The target was a DUF2691 domain-containing protein from Bacillales.

Target sequence: MKKIGINFFVNDTIHTDFLLSDILLNMIDLSWYWVRGGGENYQVEGEDYNKILTPLFNDEEVVLTGEKFIERITTTKHYVITADFKAFPTKEDIVKILDYQDFENSSCQLAIIILDTGYVSVYLKDEPIIKGFMEKAKKNGFSNINIIVADSSNPNPSLTT

Starting minibinder sequence: MPYFKDEDDVLDAYERLKKRYDELEENGDDDDDDEIKRELFLIKLRLRYLERVLEKFAEKRRR

Modelled complex:
């Protein structure tokens, strides 16, 4: 059975204060380009964060360099309700990814989807990295850690929010 | 697999979160507690998300 990703829950799915960096830091190639899909991610820094709803990424920040993406998720405290990010080796490799078949047929190296305020799915081309995600998830106390395998029961899952 | 399998799961999550919101609001009568104010604000964002999920289920039923 081919291992294609990992899923887990981050703390209490009703209330969570995890960061995207808790999942992704040191697990990704800094040379990748990141494409922001849908999702609701808000800054929780500054004096008035509990009065002003400021998104973590600007509307114009749809494609980001790995350096900018990592800087944002490590230096700005944020609150994740849903997330949709895909990583590509080059800007020219960027294509629309709506489901697993799109992911598999493309150069997309990583797709992270966070739904239901704490259900995380990470799809990966590099199977050995999946073990690293499992170890990091355990270290951070995430629960219900499962390896995603290619199977006939859900052969083409949606990869969008 | 999505965490919410059906509308009942979403309703259960919504009701639990609304109860926590109400408890914090009622028991947080110390107006100086910024942590409680922060939690109430974040819970409200999550309640609004769950309301959108419920509306999607309601929309499907009307079709």
């Amino acid at each position: 059975m081919k291992k294609i990703g990992i899923n887990f829950f981050v703390n209490d799915t009703i209330h969570t204060d995890f960061l995207l960096s808790d999942i992704l830091l040191n697990m990704i190639d800094l040379s990748w380009y990141w494409v922001r899909g849908g999702g609701e991610n808000y800054q929780v820094e500054g004096e008035d964060y509990n009065k002003i709803l400021t998104p973590l990424f600007n509307d114009e920040e749809v494609v980001l360099t790995g350096e900018k993406f990592i800087e944002r998720i490590t230096t700005t405290k944020h609150y994740v309700i849903t997330a949709d990010f895909k990583a590509f080796p080059t800007k020219e490799d960027i294509v629309k990814i709506l489901d697993y078949q799109d992911f598999e047929n493309s150069s997309c190296q990583l797709a992270i989807i966070i739904l239901d305020t704490g259900y995380v799915s990470v799809y990966l081309k590099d199977e050995p990295i999946i073990k690293g995600f499992m170890e990091k998830a355990k270290k951070n106390g995430f629960s219900n850690i499962n390896i995603i395998v290619a199977d006939s029961s859900n052969p083409n899952p949606s990869l969008t929010t | 697999m999505p965490y919410f399998k059906d509308e009942d799961d979403v309703l259960d999550a919504y009701e639990r979160l609304k109860k926590r919101y109400d408890e914090l609001e009622e028991n947080g009568d110390d107006d100086d507690d910024d942590e409680i104010k922060r939690e109430l604000f974040l819970i409200k964002l999550r309640l609004r998300y769950l309301e959108r999920v419920l509306e999607k289920f309601a929309e499907k039923r009307r079709r």

All structures and binding changes described here were predicted by a computational model, not observed in experiments.

The first candidate, Y3R/L42Y/Y49F, altered the binder's N-terminal loop and second helix. Binder Y3 had rested against target F9, D116 and Y119, and binder L42 against target Y79. Binder Y49 had lain across target I81, T82, D116 and T117, hydrogen-bonding to D116. With these mutations, the binder was predicted to bind worse than the starting design, which remained the reference. No reliable pose emerged. Phenylalanine lacks tyrosine's hydrogen-bonding hydroxyl, which was one possible cost.

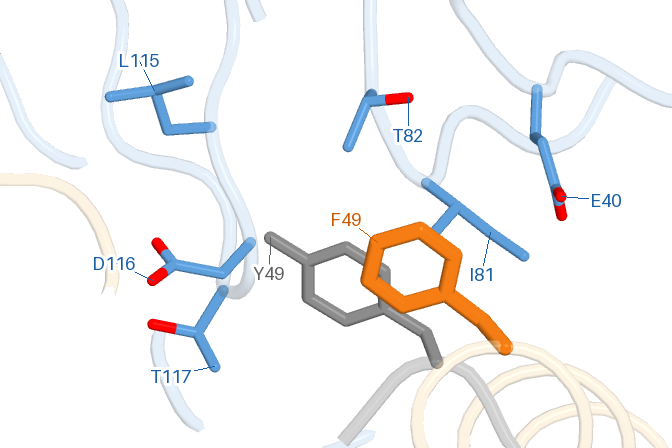
Binder Y49F near target I81, T82, D116 and T117, with the old side chain gray, the new one orange and target residues blue. These views use one predicted model apiece and draw its polar contacts as dashes; the discussion ignores those that don't recur across predictions.

F41L/R52E changed two second-helix residues: F41, which touched target N50 and L53, and R52, which formed a salt bridge with target E40. Binding was expected to be on par with the reference's, and the candidate was not kept. Binder L41 retained the contact with target L53, while binder E52 made no lasting contact. Apparently neither the ring nor that salt bridge was essential here.

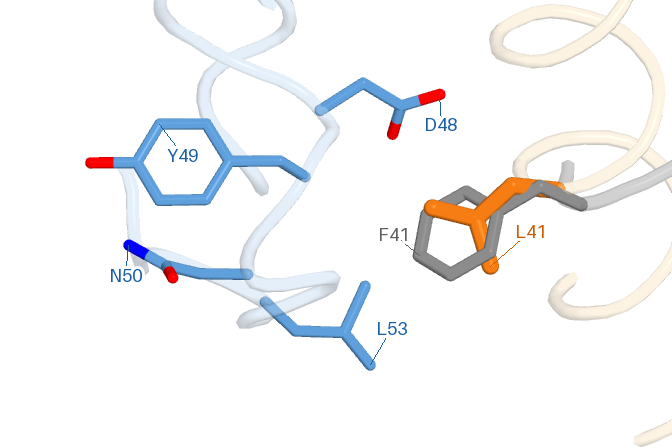
Binder F41L beside target Y49, N50 and L53.

In R38K/L42F, the original binder R38 had leaned on target Y49, and binder L42 on target Y79. The predicted interaction stayed about as strong, so the reference stood. In a shifted pose, binder K38 added a salt bridge to target D17, and binder F42 reached target V44, Y49 and Y79. However, binder Y3 and F4 lost their backbone hydrogen bonds to target D116, and binder D34 approached the like-charged target E47. Gains and losses may have cancelled.

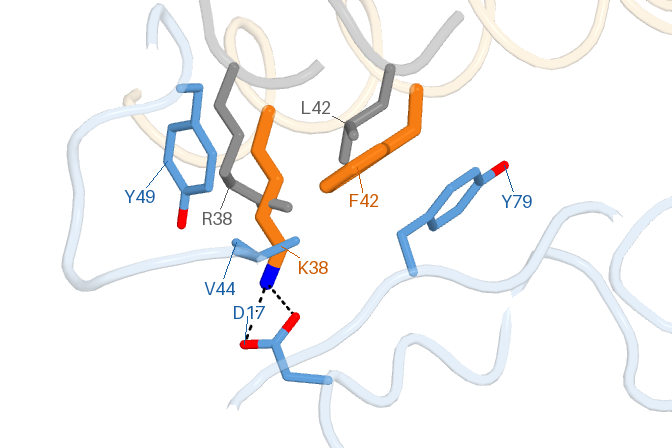
Binder L42F and R38K with target D17, V44, Y49 and Y79.

Y3F/L42R/R46K replaced binder Y3 and L42, the neighbours of target Y119 and Y79 respectively, along with binder R46, which hydrogen-bonded to target Y79 and the backbone of target T13. The modelled complex weakened, and its arrangement was uncertain. A charge at binder position 42 may have suited the aromatic surface poorly, and lysine offers fewer hydrogen-bond donors than arginine, but these effects could not be separated.

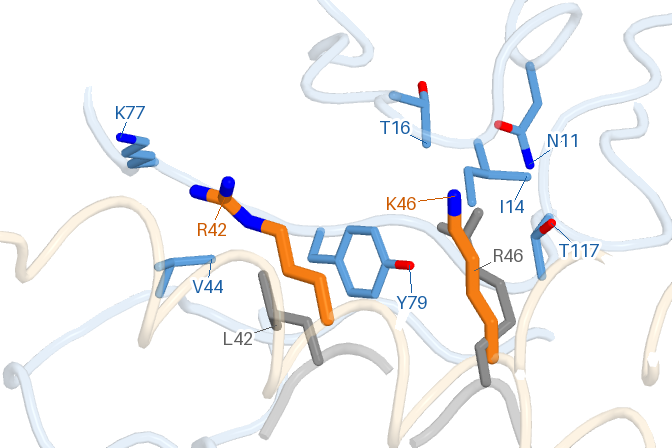
Binder R46K and L42R near target I14, V44, Y79 and T117.

L42I/Y49L exchanged the binder leucine beside target Y79 and the binder tyrosine spanning target I81, T82, D116 and T117. The candidate was predicted to lose affinity and could not be placed reliably. Leucine offers neither a flat ring nor a hydroxyl, while isoleucine branches close to the backbone and favors helices less than leucine does. Either mutation could have contributed.

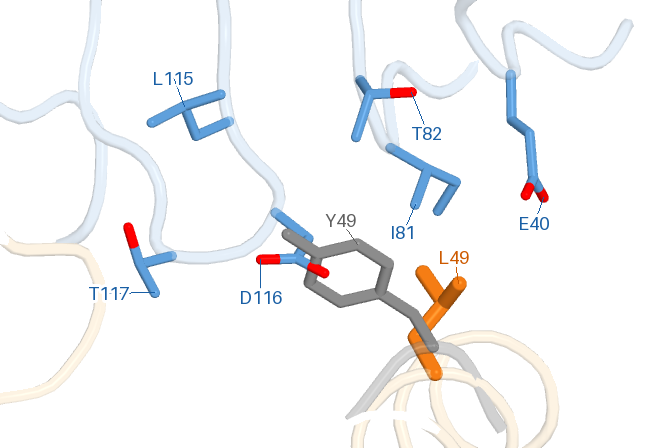
Binder Y49L near target I81, T82, D116 and T117.

Y3F/L42V removed the hydroxyl from binder Y3, next to target F9, D116 and Y119, and shortened binder L42, next to target Y79. The pair was predicted to be detrimental to binding, and no dependable complex was obtained. Valine may have been too short to take leucine's place, although the lost hydroxyl could also have mattered.

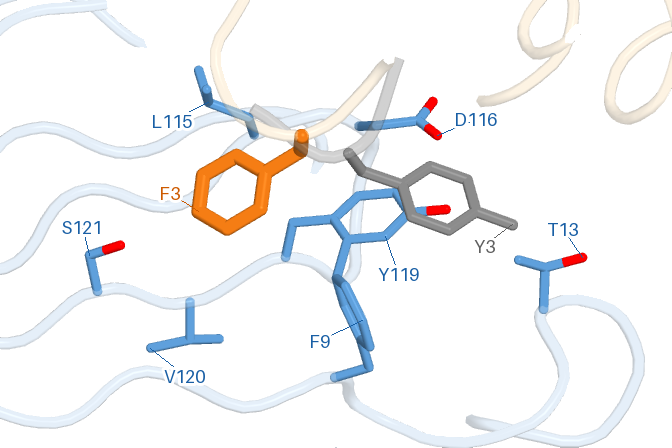
Binder Y3F near target F9, L115, D116 and Y119.

M1L/L42Y altered the binder's first residue, which only grazed target Y119, and again the leucine against target Y79. With these mutations, the binder was predicted to bind worse, without a well-defined pose. Since M1 had made so little contact, binder Y42 was the likelier cause. The similarly sized phenylalanine had been tolerated alongside R38K, so bulk alone was an incomplete explanation.

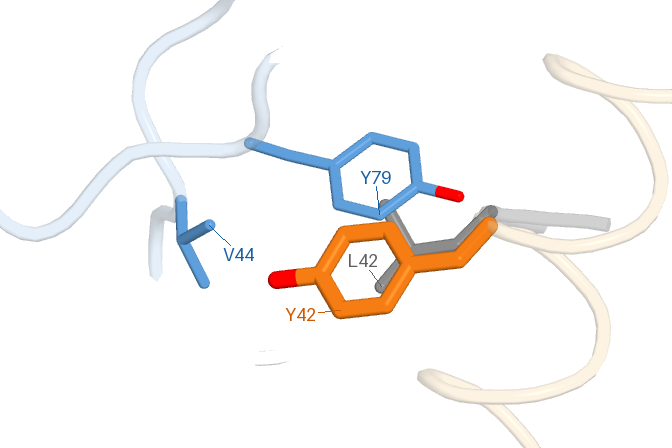
Binder L42Y beside target V44 and Y79.

F4Y/L45Y introduced tyrosines at binder F4, in the loop against target D116, and binder L45, in the second helix against target Y42 and L53. Binding was expected to be far stronger, and this candidate became the reference. Binder Y4 hydrogen-bonded to target D116 and lay against it and target Y119. Binder Y45 kept the leucine's partners and added a hydrogen bond to the backbone of target L53.

Each tyrosine thus offered both a packing surface and a polar anchor, which probably explained the gain, though their shares were unknown. The binder also repositioned: its M1 formed a backbone hydrogen bond with target N144, and its Y3 traded target D116 for L115.

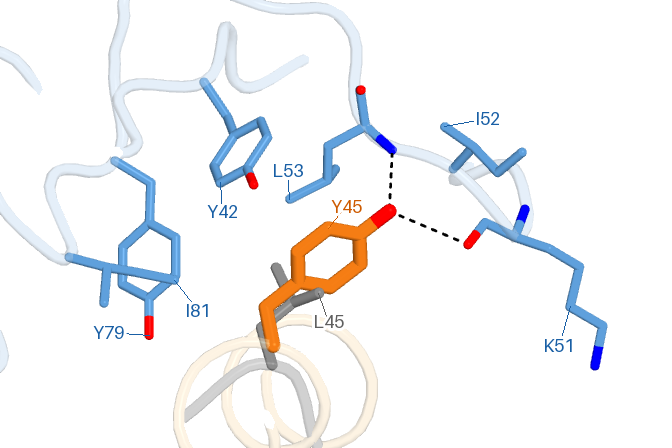
Binder L45Y among target Y42, K51, I52 and L53.

M1N/P2T/F41I was built on this new reference. Binder M1 had held target N144, binder P2 had brushed target Y119, and binder F41 had covered the target loop from Y49 to L53. The predicted interaction was essentially undisturbed, and the mutations were not kept. Binder N1 hydrogen-bonded to target S158, T160 and T161, binder T2 bonded to target D116, and binder I41 preserved most of the loop contacts. The new hydrogen bonds brought no net benefit, perhaps because water competes well for exposed polar groups.

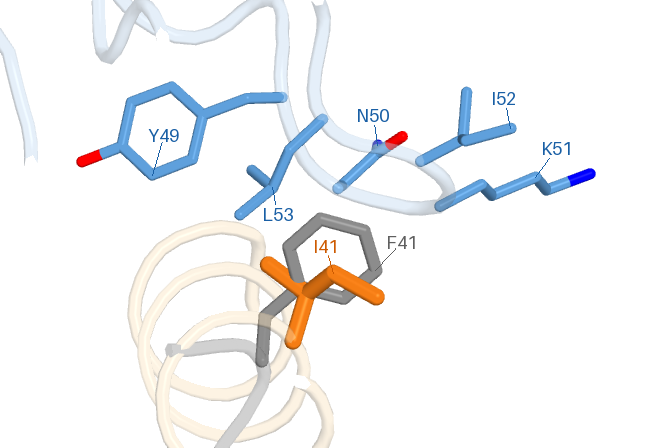
Binder F41I along target Y49, N50, K51, I52 and L53.

M1N/E15N again replaced the methionine bonded to target N144, together with first-helix E15, which had no regular partner on the target. The modelled complex weakened. Neither asparagine engaged the target consistently, so the earlier bonds from binder N1 appeared to depend on context. Asparagine is also a poor helix former and may have unsettled the first helix, an effect the contacts could not show.

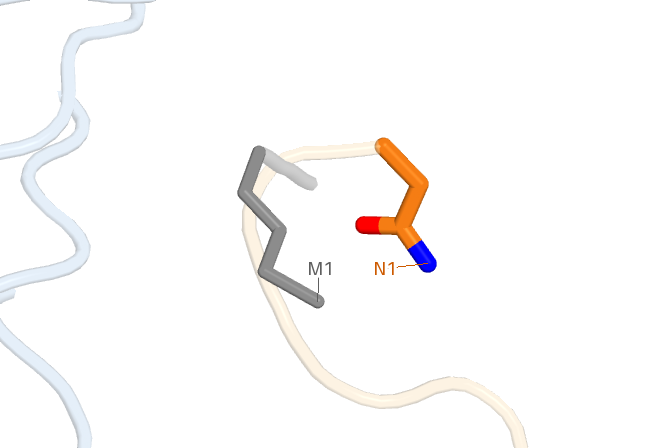
Binder M1N, with the old binder laid onto the new pose and no target residue near enough to draw.

Y45W/Y49F/R52A changed a stretch of the second helix. Binder Y45 had engaged target Y42 and L53, binder Y49 had touched target I81, T82 and D116, and binder R52 had paired with target E40. The candidate was predicted to lose much affinity, and its placement was unreliable. Losing the Y45 hydroxyl or crowding its site with tryptophan was a plausible cause, as was Y49F. R52A seemed less likely, since that salt bridge had earlier been given up without net cost.

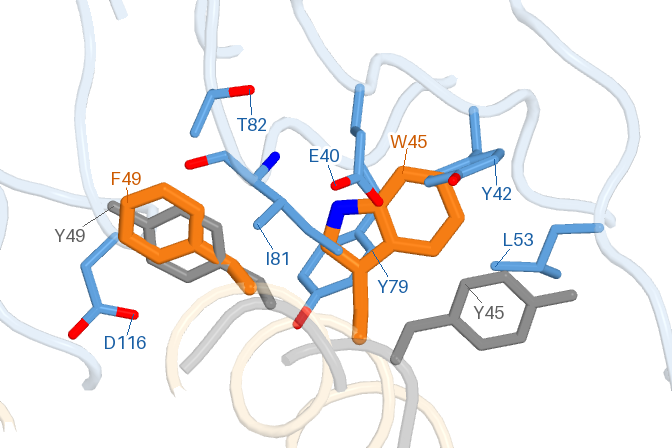
Binder Y45W and Y49F, laid onto the reference pose, near target Y42, L53, I81, T82 and D116.

M1Y/L50I replaced binder M1, whose backbone bond involved target N144, and second-helix L50, which scarcely reached target D116. The pair was predicted to be highly detrimental, and no trustworthy pose was found. The sparse original contacts did not explain so large a loss.

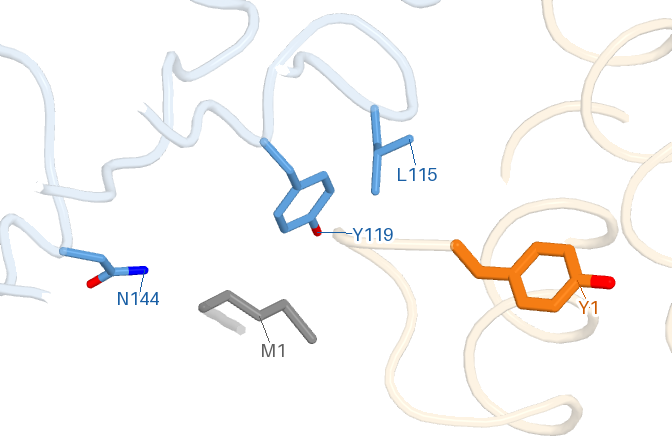
Binder M1Y, laid onto the reference pose, near target L115, Y119 and N144.

M1H/F41W/R52K altered the binder residues facing target N144, the target Y49 to L53 loop and target E40, respectively. With these mutations, the binder was predicted to bind far worse. Binder H1 touched target L115 instead, binder K52 kept the salt bridge, and binder W41 hydrogen-bonded to the backbone of target K51 but lost target N50 and I52. Elsewhere, binder R46 lost a salt bridge to target D12, and binder D34 neared target E47. Tryptophan may have fitted the loop poorly, with repulsion between the acids adding to the cost.

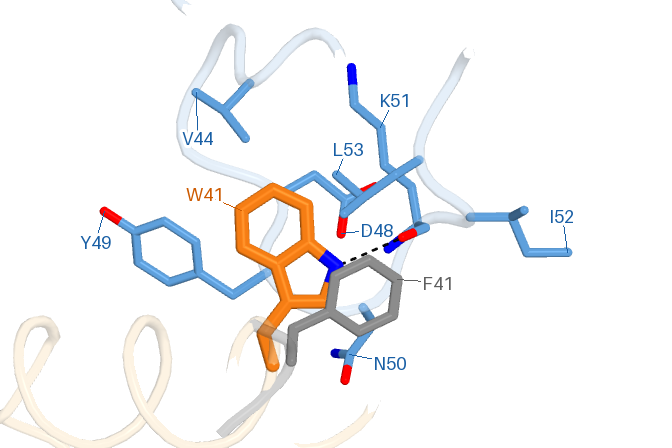
Binder F41W against target Y49, N50, K51, I52 and L53.

Y4R/R38K/R46N replaced binder Y4, which engaged target D116 and Y119, binder R38, which paired with target D17, and binder R46, which bridged target D12 and D116. Binding was expected to be far weaker. Binder R4 found no stable partner, binder K38 kept only its contact with target Y49, and binder N46 exchanged the salt bridges for hydrogen bonds to target Y79 and T117. The pose moved, breaking the bond between binder Y45 and target L53. Leaving the acidic target residues without these partners probably contributed heavily.

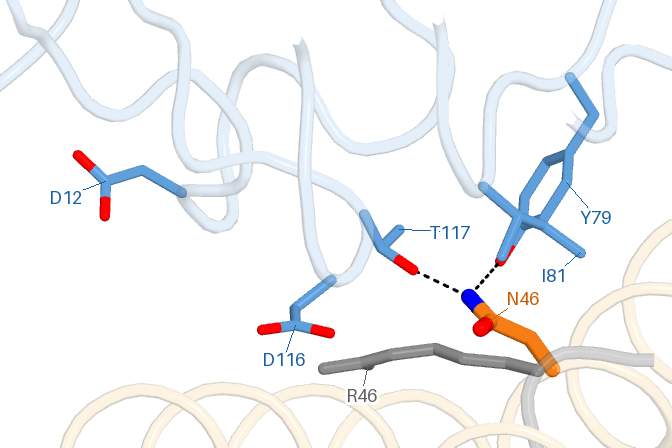
Binder R46N among target D12, Y79, I81, D116 and T117.

Y3V/L42F changed binder Y3, now against target L115 and Y119, and binder L42, which touched target Y79 and shared a backbone hydrogen bond with it. The predicted interaction was severely undermined, leaving no credible pose. L42F had been tolerated earlier, which cast suspicion on losing the ring at position 3, although phenylalanine might have fitted less well in the newer reference.

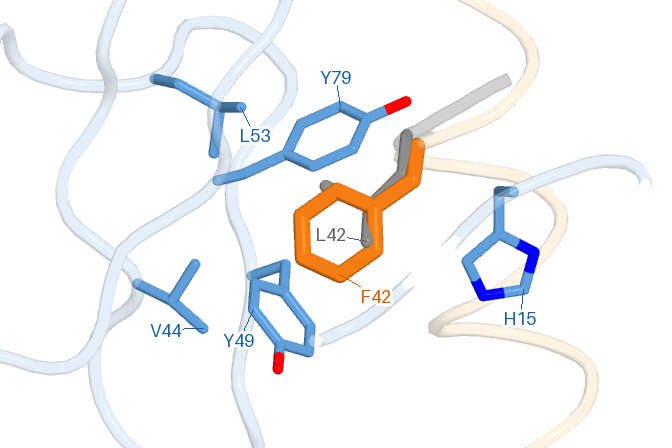
Binder L42F near target V44, Y49, L53 and Y79.

Y3E/F41Y replaced the binder tyrosine against target L115 and Y119 and the binder phenylalanine over the target Y49 to L53 loop. The modelled complex weakened greatly, and its geometry was unresolved. Glutamate would have put a negative charge on a largely nonpolar patch near target D116. The added hydroxyl at binder position 41 might also have been hard to accommodate.

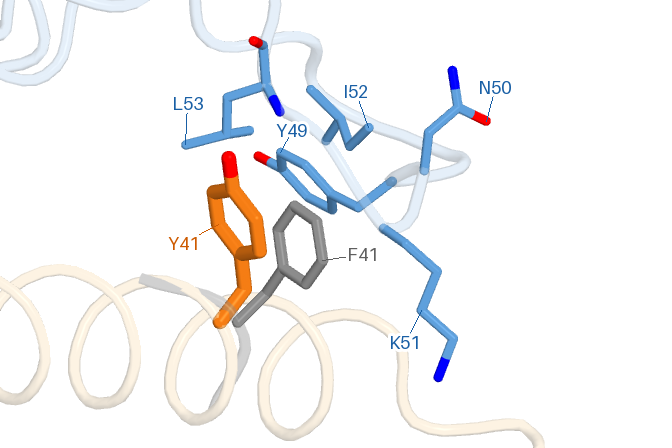
Binder F41Y, laid onto the reference pose, beside target Y49, N50, K51, I52 and L53.

Y3W/K56E enlarged binder Y3, the partner of target L115 and Y119, and reversed the charge of second-helix K56, which just reached target T161. The candidate was predicted to lose a great deal of affinity. Binder W3 touched target N7, F8 and Y119 but left L115, binder E56 made no persistent contact, and binder M1 lost target N144. The larger ring may have disturbed the binder's loop, though the charge reversal could not be excluded.

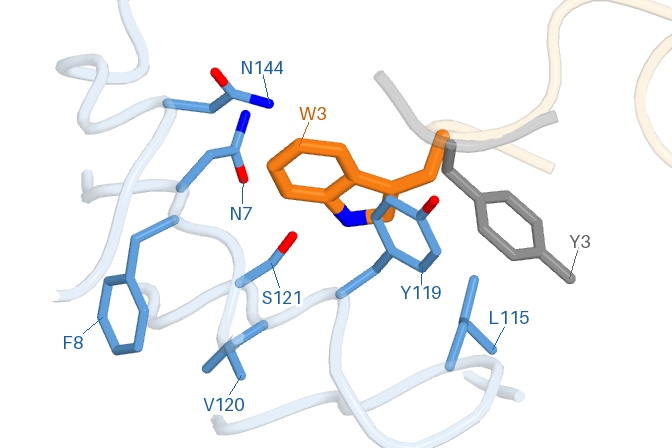
Binder Y3W near target N7, F8, L115 and Y119.

L17V/F41I/I43L changed binder F41, over the target Y49 to L53 loop, along with first-helix L17 and second-helix I43, neither of which regularly touched the target in the reference. The combination was predicted to be beneficial, and it became the reference. Binder I41 covered the same loop residues, binder V17 still had no firm contact, and binder L43 and E39 now reached target I14. Binder M1 lost target N144, and binder R38 gave up target D17 while gaining N50. The added packing around target I14 was a plausible source of the gain, though no mutation was tested alone.

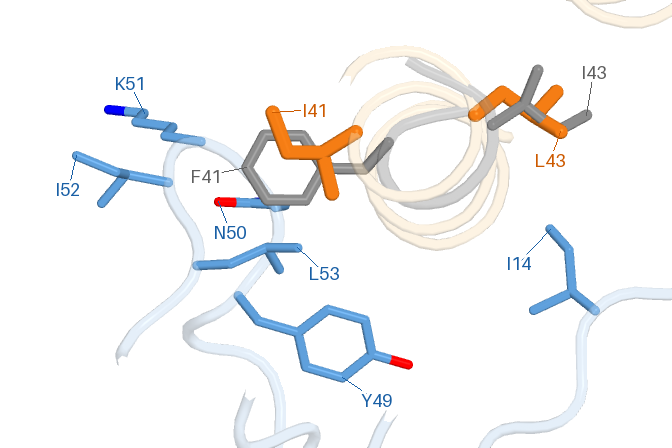
Binder F41I and I43L with target I14 and the target Y49 to L53 loop.

The best design overall carried F4Y/L17V/F41I/I43L/L45Y. It was predicted to bind far better than the starting design, with a confidently modelled interface.

Final sequence: MPYYKDEDDVLDAYERVKKRYDELEENGDDDDDDEIKRELILLKYRLRYLERVLEKFAEKRRR

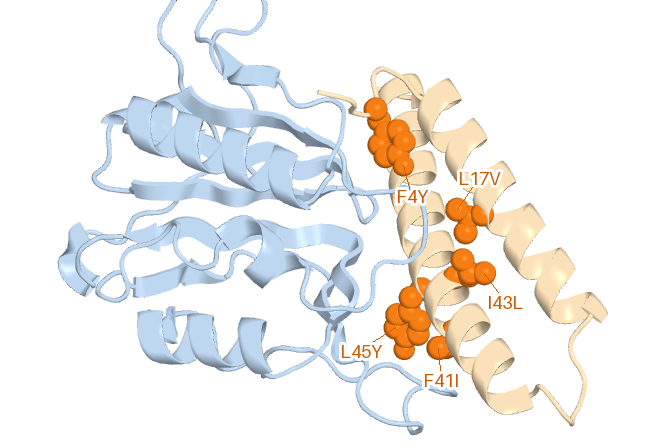
The whole final complex, with the target pale blue, the binder pale orange and side chains differing from the start as orange spheres.

The predictions favored a second helix presenting hydrophobic side chains: binder I41 along the target Y49 to L53 loop, binder L42 against target I14, Y49, L53 and Y79, and binder L43 against target I14. They also favored tyrosines that could both pack and hydrogen-bond, at binder position 4 for target D116 and Y119, and at binder position 45 for target Y42 and the L53 backbone. Binder Y3 and Y49 seemed worth preserving, since every candidate replacing either fared worse, although always with other mutations present.

The target's acidic residues were met by binder arginines: R46 at target D12 and D116, R16 at target D12, R38 at target E47, and R48 and R52 at target E40. Of these, R46 looked worth protecting, whereas R52 appeared dispensable in the starting design. With the same caveat about combined mutations, the predictions argued against tryptophan at binder positions 3, 41 and 45, tyrosine at 41, and charged, hydroxyl-bearing or beta-branched residues at 42. They gave little support to adding polar contacts at the very tip of the binder's N-terminus.